# Editing a minibinder against a Rho-binding antiterminator

The target is a Rho-binding antiterminator from Adhaeribacter, or possibly one domain of it.

Target sequence: MKETSDVYQPVDTSFREELLTYAKKRKYVSIQYLTDIREYMSARAIIKEIRADEGAELLLLNTGEEIRLDRIIRVEGKPAPGFEDYFACAC

Starting binder, a 94-residue minibinder: SDEEEEELFDFIDEMHEYKNLSFDEKFEGEYGENPEIVFRAKIARYTRIVQRLMAEARRRGDRERFENFREHLFHIRRFPYFLRRLVREHRRRQ

Folding the sequences together gives this model.
């Protein structure tokens, strides 16, 4: 169910463009994401840029944090592509 | 104006870059041992600029722009208190 290794549908381009729009207007955004060790994290920060790094793209925050785009779960309450059911639970 | 908005964003970037420095770097860099004094004029200037931009956004009914500047103002107003606590801690370590 993970969608991180292949070329993604045009929706990924739309997601990237949305992130860059937030950066341009210096909007503080709420971001939920996973770290390299699968730790769930939440931040409220300004997006500075998207930077390419050895085949991946990283979201650079004004806090100095760098987040892989494919590990972003939700931005401003909107699920990232591939994470629409992340918080859904049949518990 | 567009020019004032760009200057505000440059200050917002500067404020957050300073907050990201390590404790030692904050006092060894260009801001010296008295960052409260160094930042004072900029804080006053950009408080007024953001308040004007908020008023303009309100008059135009641009709620998103208004709220964005309001959040910037929140962080700018807290910055002097951050700087004061930082200086107190530095003095304590002296």
């Amino acid at each position: 169910m993970k969608e991180t290794s292949d070329v993604y549908q045009p929706v990924d381009t739309s997601f990237r463009e949305e992130l860059l729009t937030y950066a341009k207007k210096r909007k503080y955004v709420s971001i939920q994401y996973l770290t390299d060790i699968r730790e769930y994290m939440s931040a409220r920060a300004i997006i500075k840029e998207i930077r390419a790094d050895e085949g991946a793209e990283l979201l650079l925050l004004n806090t100095g944090e760098e987040i892989r785009l494919d590990r972003i779960i939700r931005v401003e309450g909107k699920p990232a592509p591939g994470f629409e059911d992340y918080f859904a639970c049949a518990c | 104006s567009d020019e004032e908005e760009e200057e505000l964003f440059d200050f917002i970037d500067e404020m957050h870059e300073y907050k990201n420095l390590s404790f030692d770097e904050k006092f060894e860099g260009e801001y010296g041992e008295n960052p409260e004094i160094v930042f004072r004029a900029k804080i006053a200037r950009y408080t007024r600029i953001v308040q004007r931009l908020m008023a303009e956004a309100r008059r135009r009914g641009d709620r998103e722009r208004f709220e964005n500047f309001r959040e910037h103002l929140f962080h700018i107003r807290r910055f002097p208190y951050f700087l004061r606590r930082l200086v107190r801690e530095h003095r304590r370590r002296q």

The target site comprises helical Lys25, strand residues Arg44, Ala45, Lys48 and Glu65, and loop residues Arg26, Lys27, Tyr28, Ile46, Asn62 and Thr63. The binder faces it with helices 1 and 4. Every structure and every verdict on binding here is computed, not measured. Each round edits the running best, initially the starting binder.

## 1. p.Phe9Gln

Against the target, the p.Phe9Gln form is predicted to perform far worse than the running best. Binder Phe9, in helix 1, rests against target Arg26, whereas the glutamine variant cannot be placed reliably. An aromatic ring offers arginine a broad, flat surface, which a flexible amide probably cannot replace.

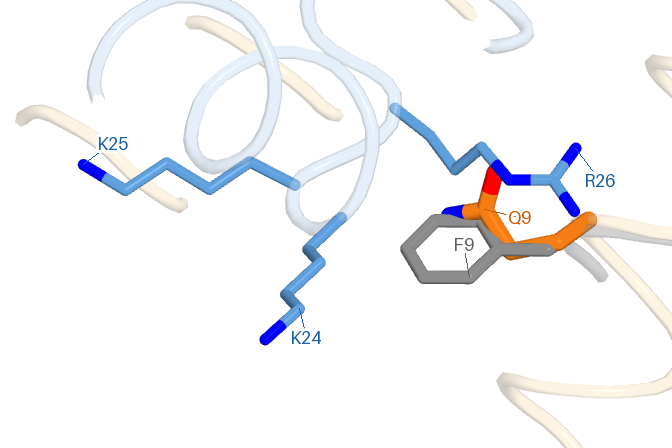
The p.Phe9Gln edit near target Lys24, Lys25 and Arg26, with the old side chain gray, the new one orange and target residues blue. The close-ups each come from a single predicted structure, whose polar contacts are dashed; a bond that most other predictions lack is treated as absent in the text.

## 2. p.Phe9Ile, p.Asp13Gln and p.Glu64Gln

When introduced together, p.Phe9Ile, p.Asp13Gln and p.Glu64Gln greatly impair predicted binding. They remove the ring beside target Arg26 and neutralize the acids that form salt bridges with target Arg26 (from Asp13, helix 1) and Lys25 (from Glu64, helix 4). No dependable arrangement emerges, and this round cannot apportion the blame.

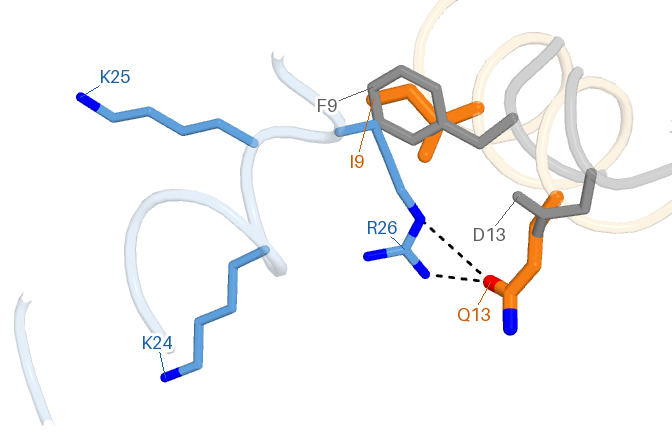
The p.Phe9Ile and p.Asp13Gln edits, with target Lys24, Lys25 and Arg26.

## 3. p.Glu71Tyr

The p.Glu71Tyr variant is predicted to bind less avidly than the running best. Binder Glu71, in helix 4, lies against target Tyr28 and forms a salt bridge with target Arg44. Tyrosine touches both but carries no charge, suggesting that contact alone does not make up for the ion pair.

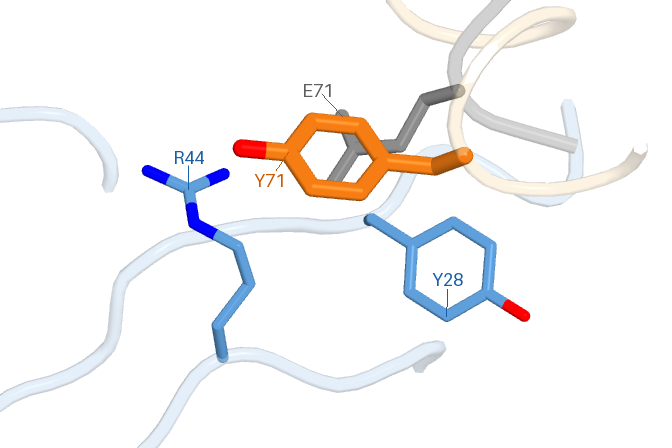
The p.Glu71Tyr edit, with target Tyr28 and Arg44.

## 4. p.His75Glu

With p.His75Glu in place, the target is engaged worse in the model than by the running best. Histidine and glutamate at this helix 4 position both lean on target Tyr28, so the contacts do not explain the drop.

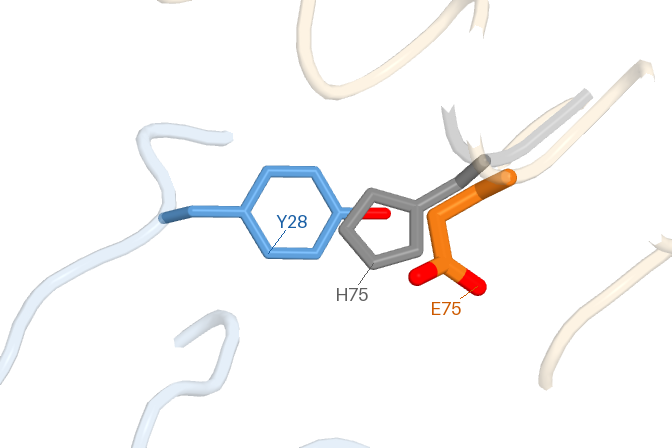
The p.His75Glu edit beside target Tyr28.

## 5. p.Glu71Ile

The edit is p.Glu71Ile, and the predicted hold on the target is looser. Isoleucine keeps the contact with target Tyr28 but loses the salt bridge to target Arg44. An aromatic and an aliphatic replacement have now both fallen short, pointing to the negative charge as the useful feature.

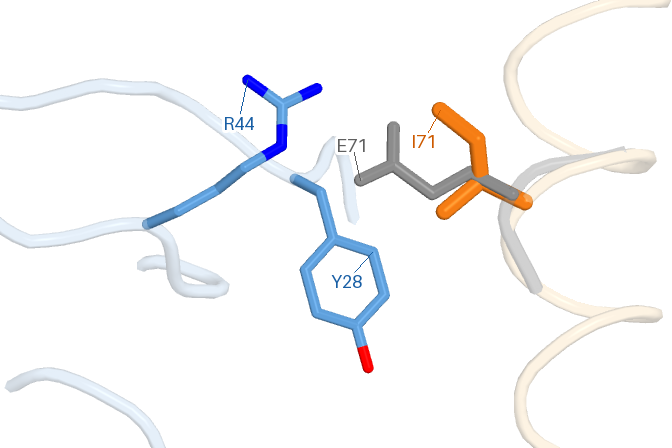
The p.Glu71Ile edit, with target Tyr28 and Arg44.

## 6. p.His72Leu

Against the target, the p.His72Leu form is predicted to perform better than the running best. Binder His72, in helix 4, touches target Arg26 and Tyr28 and hydrogen-bonds to the Arg26 backbone. Leucine retains only the Tyr28 contact, but a nonpolar side chain may suit that ring better and is cheaper to remove from water.

Elsewhere, binder Asp13 gains a salt bridge with target Lys48, and binder Glu64 settles against target Lys25. Binder Asn20 loses its packing against target Thr63 and its hydrogen bond to the Asn62 backbone, while binder Asn68 lets go of the target's Lys25 backbone. The benefit may therefore involve a wider adjustment. This variant becomes the running best.

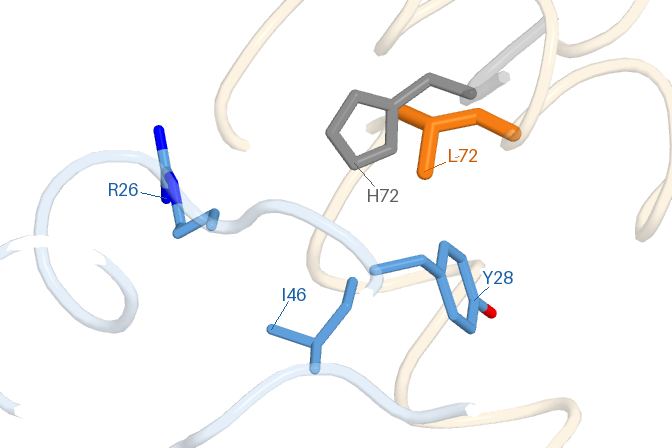
The p.His72Leu edit, with target Arg26, Tyr28 and Ile46.

## 7. p.His16Phe

When introduced into this binder, p.His16Phe leaves predicted binding about the same. Binder His16, in helix 1, hydrogen-bonds to target Tyr28 and touches Asn62 and Thr63; phenylalanine keeps only the Asn62 contact. Meanwhile, binder Asn20 regains its bond to the target's Asn62 backbone, and binder Glu64 shifts its packing from target Lys25 to Lys27, adding a salt bridge there. Gains and losses may cancel, and the edit is not kept.

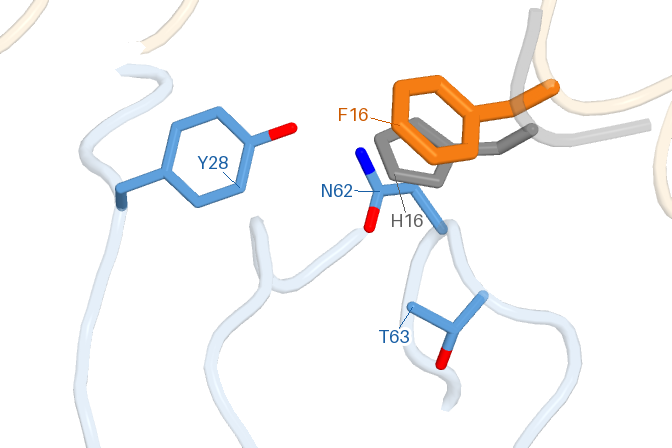
The p.His16Phe edit, with target Tyr28, Asn62 and Thr63.

## 8. p.Phe9Tyr, p.Glu64Phe and p.His75Arg

The variant with p.Phe9Tyr, p.Glu64Phe and p.His75Arg is expected to bind about as well as the running best. Binder Tyr9 preserves the contacts that Phe9 now makes with target Arg26 and Ile46. Binder Phe64 gives up the salt bridge with target Lys25 but lies along Lys25 and Lys27. Binder Arg75 still touches target Tyr28, though its positive charge comes close to target Arg44. Opposing effects could be hidden here, and none of the edits is carried forward.

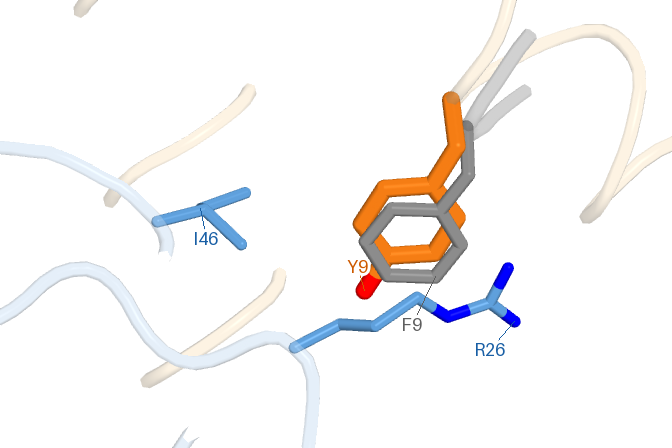
The p.Phe9Tyr edit, with target Arg26 and Ile46.

## 9. p.Ile12Tyr, p.Asn20Ser and p.Glu64Tyr

With p.Ile12Tyr, p.Asn20Ser and p.Glu64Tyr in place, the target is engaged far worse in the model than by the running best. Beforehand, binder Ile12 in helix 1 only grazes target Tyr28, Ile46 and Asn62, Asn20 bonds to the target's Thr63 backbone, and Glu64 pairs with target Lys25. A bulky Tyr12 might crowd the interface, or a short Ser20 might not reach, but the variant's placement is too uncertain to tell.

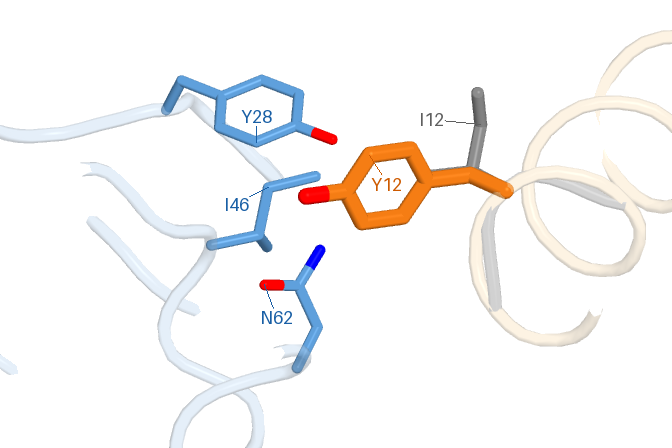
The p.Ile12Tyr edit, with the variant overlaid on the earlier design's pose near target Tyr28, Ile46 and Asn62.

## 10. p.Ile12Thr, p.Asn68Ser and p.Glu71Gln

The edits are p.Ile12Thr, p.Asn68Ser and p.Glu71Gln, and the predicted hold is far looser. Threonine makes position 12 more polar. Serine shortens binder Asn68, in helix 4, which bonds to the target's Arg26 backbone and touches Lys27. Glutamine removes the charge facing target Arg44, echoing rounds 3 and 5. The model finds no trustworthy complex, and any of these edits could contribute.

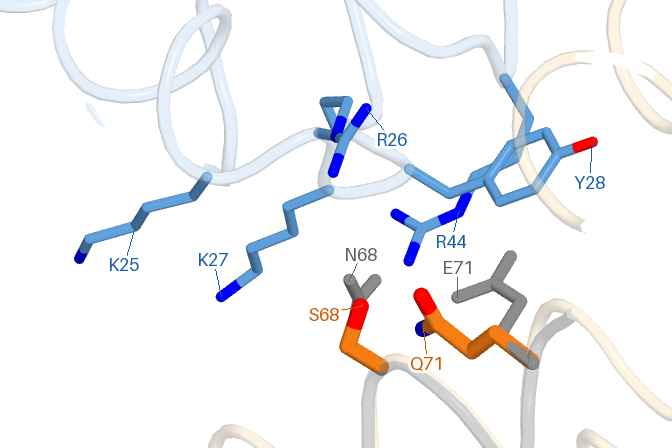
The p.Asn68Ser and p.Glu71Gln edits, with the variant overlaid on the earlier design's pose near target Arg26, Lys27, Tyr28 and Arg44.

## 11. p.Phe9Ile

Against the target, the p.Phe9Ile form is predicted to perform far worse than the running best. Isoleucine still touches target Arg26 but no longer reaches Ile46. Binder Asp13 loses its salt bridge with target Lys48, and binder Glu64 its packing against target Lys25. New contacts, from binder His16 to target Tyr28 and binder Asn20 to target Asn62 and Thr63, do not compensate. Together with round 1, this suggests that position 9 needs a ring's size and shape, beyond simple hydrophobicity.

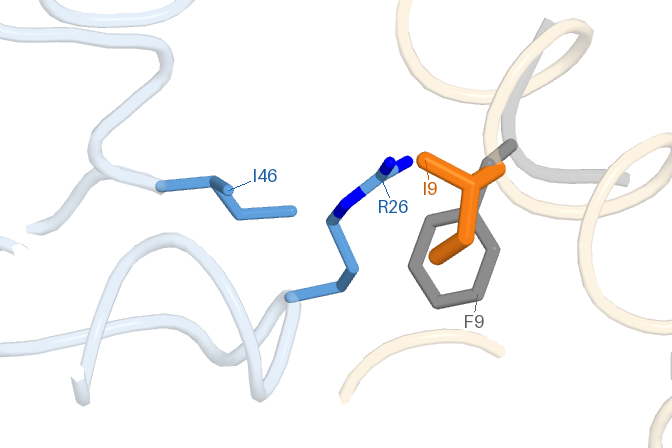
The p.Phe9Ile edit, with target Arg26 and Ile46.

## 12. p.His75Glu

When introduced into the binder carrying Leu72, p.His75Glu has little effect on predicted binding. Glutamate keeps histidine's contact with target Tyr28 and adds a hydrogen bond to it, while binder His16 loses its own. Binder Asn68 gains a bond to the target's Tyr28 backbone, and binder Glu64 trades packing against target Lys25 for a salt bridge with Lys27. The edit is not kept, but the contrast with round 4 suggests that its effect depends on its neighbors.

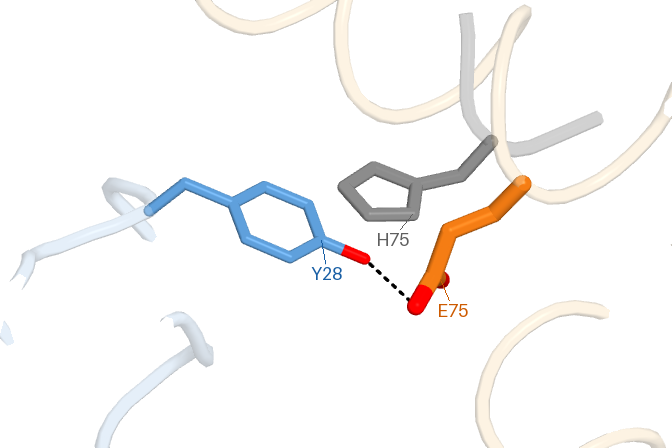
The p.His75Glu edit beside target Tyr28.

## 13. p.Phe9His, p.Asn20Gln and p.Glu71Ser

The variant with p.Phe9His, p.Asn20Gln and p.Glu71Ser is predicted to bind less avidly than the running best. The smaller ring of binder His9 touches target Arg26 but misses Ile46. Binder Gln20 moves its backbone hydrogen bond from target Thr63 to Asn62 and lies against Thr63 and Gly64. Binder Ser71 still touches target Tyr28 but cannot pair with Arg44, and binder Asn68 loses its bond to the target's Arg26 backbone. The losses at positions 9 and 71 resemble earlier ones, though no edit is isolated here.

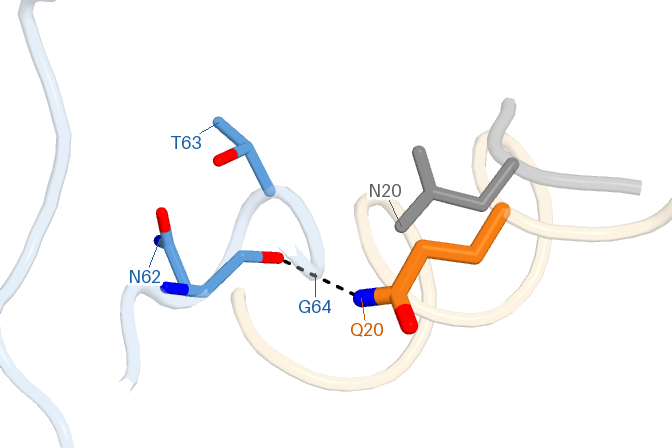
The p.Asn20Gln edit, with target Asn62, Thr63 and Gly64.

## 14. p.Glu5Tyr, p.His16Lys and p.Glu64Tyr

With p.Glu5Tyr, p.His16Lys and p.Glu64Tyr in place, the target is engaged far worse in the model than by the running best. The edits remove a helix 1 acid that just brushes target Arg26, the histidine bonded to target Tyr28, and the acid paired with target Lys25. Each makes the binder more positive opposite a site rich in lysine and arginine. Repulsion is plausible, but there is no reliable binding geometry to support that explanation.

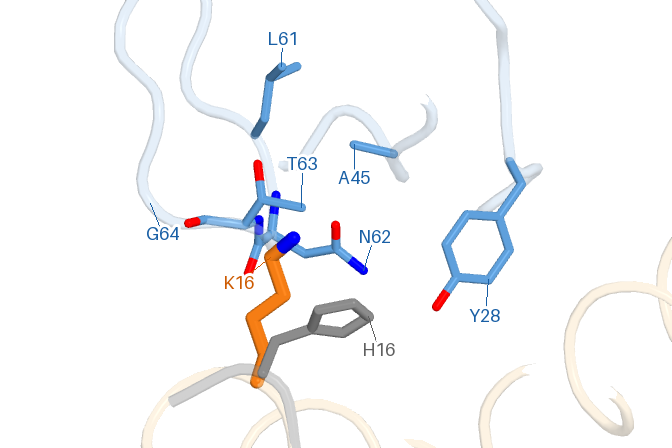
The p.His16Lys edit, with the variant overlaid on the earlier design's pose near target Tyr28, Asn62 and Thr63.

## 15. p.Phe9Tyr

The edit is p.Phe9Tyr, and the predicted hold is neither tighter nor looser. Tyrosine stays against target Arg26, although its Ile46 contact lapses, as does binder Glu64's packing against target Lys25. Isoleucine also loses Ile46 and fares far worse, so a large aromatic face beside Arg26 seems the more important feature. Phe9 stays.

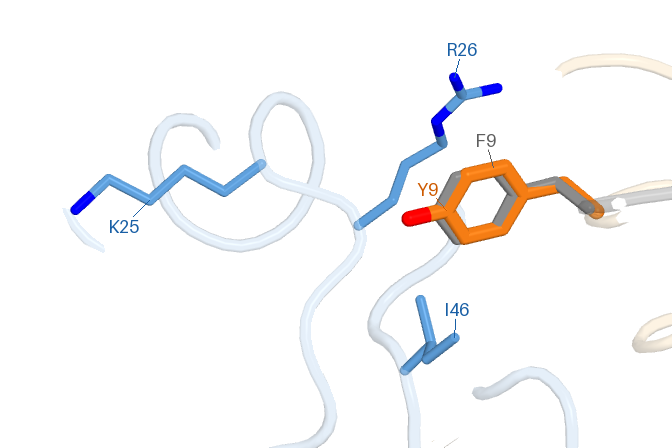
The p.Phe9Tyr edit, with target Lys25, Arg26 and Ile46.

## 16. p.His16Phe, p.Glu17Arg and p.His75Glu

Against the target, the form with p.His16Phe, p.Glu17Arg and p.His75Glu is predicted to perform far better than the running best. Binder Phe16 gives up histidine's hydrogen bond but lies against target Tyr28, Asn62 and Thr63, while binder Glu75 both touches Tyr28 and hydrogen-bonds to it. In helix 1, binder Glu17 has no lasting target contact in the running best, and Arg17 only skims target Asn62 and Thr63. Binder Asp13 now nestles against target Lys48 and Asn62, hydrogen-bonding to the latter.

Phe16 and Glu75 are each neutral alone on this background. They may cooperate, with one covering target Tyr28 and the other supplying its hydrogen bond. However, Arg17 is never tested alone, so the credit belongs to the set, and all three are carried forward.

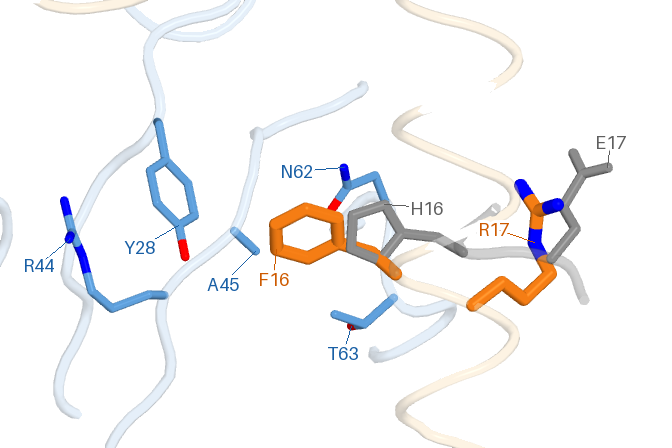
The p.His16Phe and p.Glu17Arg edits, with target Tyr28, Arg44, Asn62 and Thr63.

## The final design

The overall best carries p.His16Phe, p.Glu17Arg, p.His72Leu and p.His75Glu. Its interface is modelled with confidence, and its predicted binding is far better than the starting binder's.

Final sequence: SDEEEEELFDFIDEMFRYKNLSFDEKFEGEYGENPEIVFRAKIARYTRIVQRLMAEARRRGDRERFENFRELLFEIRRFPYFLRRLVREHRRRQ

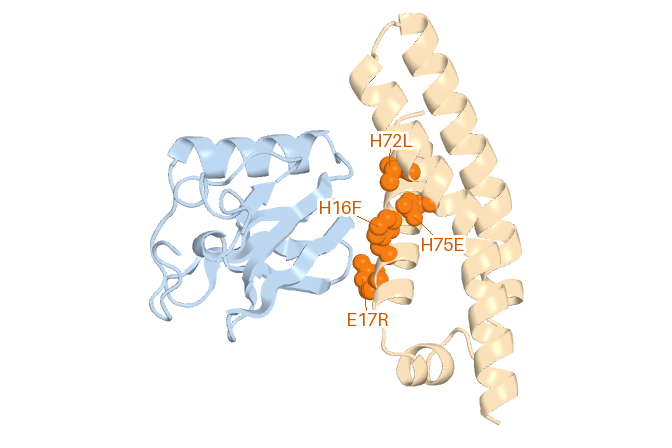
The whole final complex, with the target pale blue, the binder pale orange and side chains that differ from the start as orange spheres.

## What this target wants from a binder

The predictions favor a binder that surrounds target Tyr28. Leucine at binder position 72 meets that ring and, in the final design, target Ile46. Phe16 and the hydrogen-bonding Glu75 complete the setting, though they are favored only in combination with each other and Arg17. Position 9 does best with phenylalanine or tyrosine against target Arg26.

Around this center, the models pair binder acids with target bases: Glu71 with Arg44, Asp13 with Lys48, Glu6 with Arg26 and Glu64 with Lys25. Glu71 has the clearest support, while Glu64 can be replaced in at least one combination. Binder Asn20 and Asn68 add hydrogen bonds to the target backbone, although neither is tested alone.

The predictions argue against glutamine or isoleucine at position 9, against removing the charge at position 71, and against dismissing an edit after seeing it on only one background.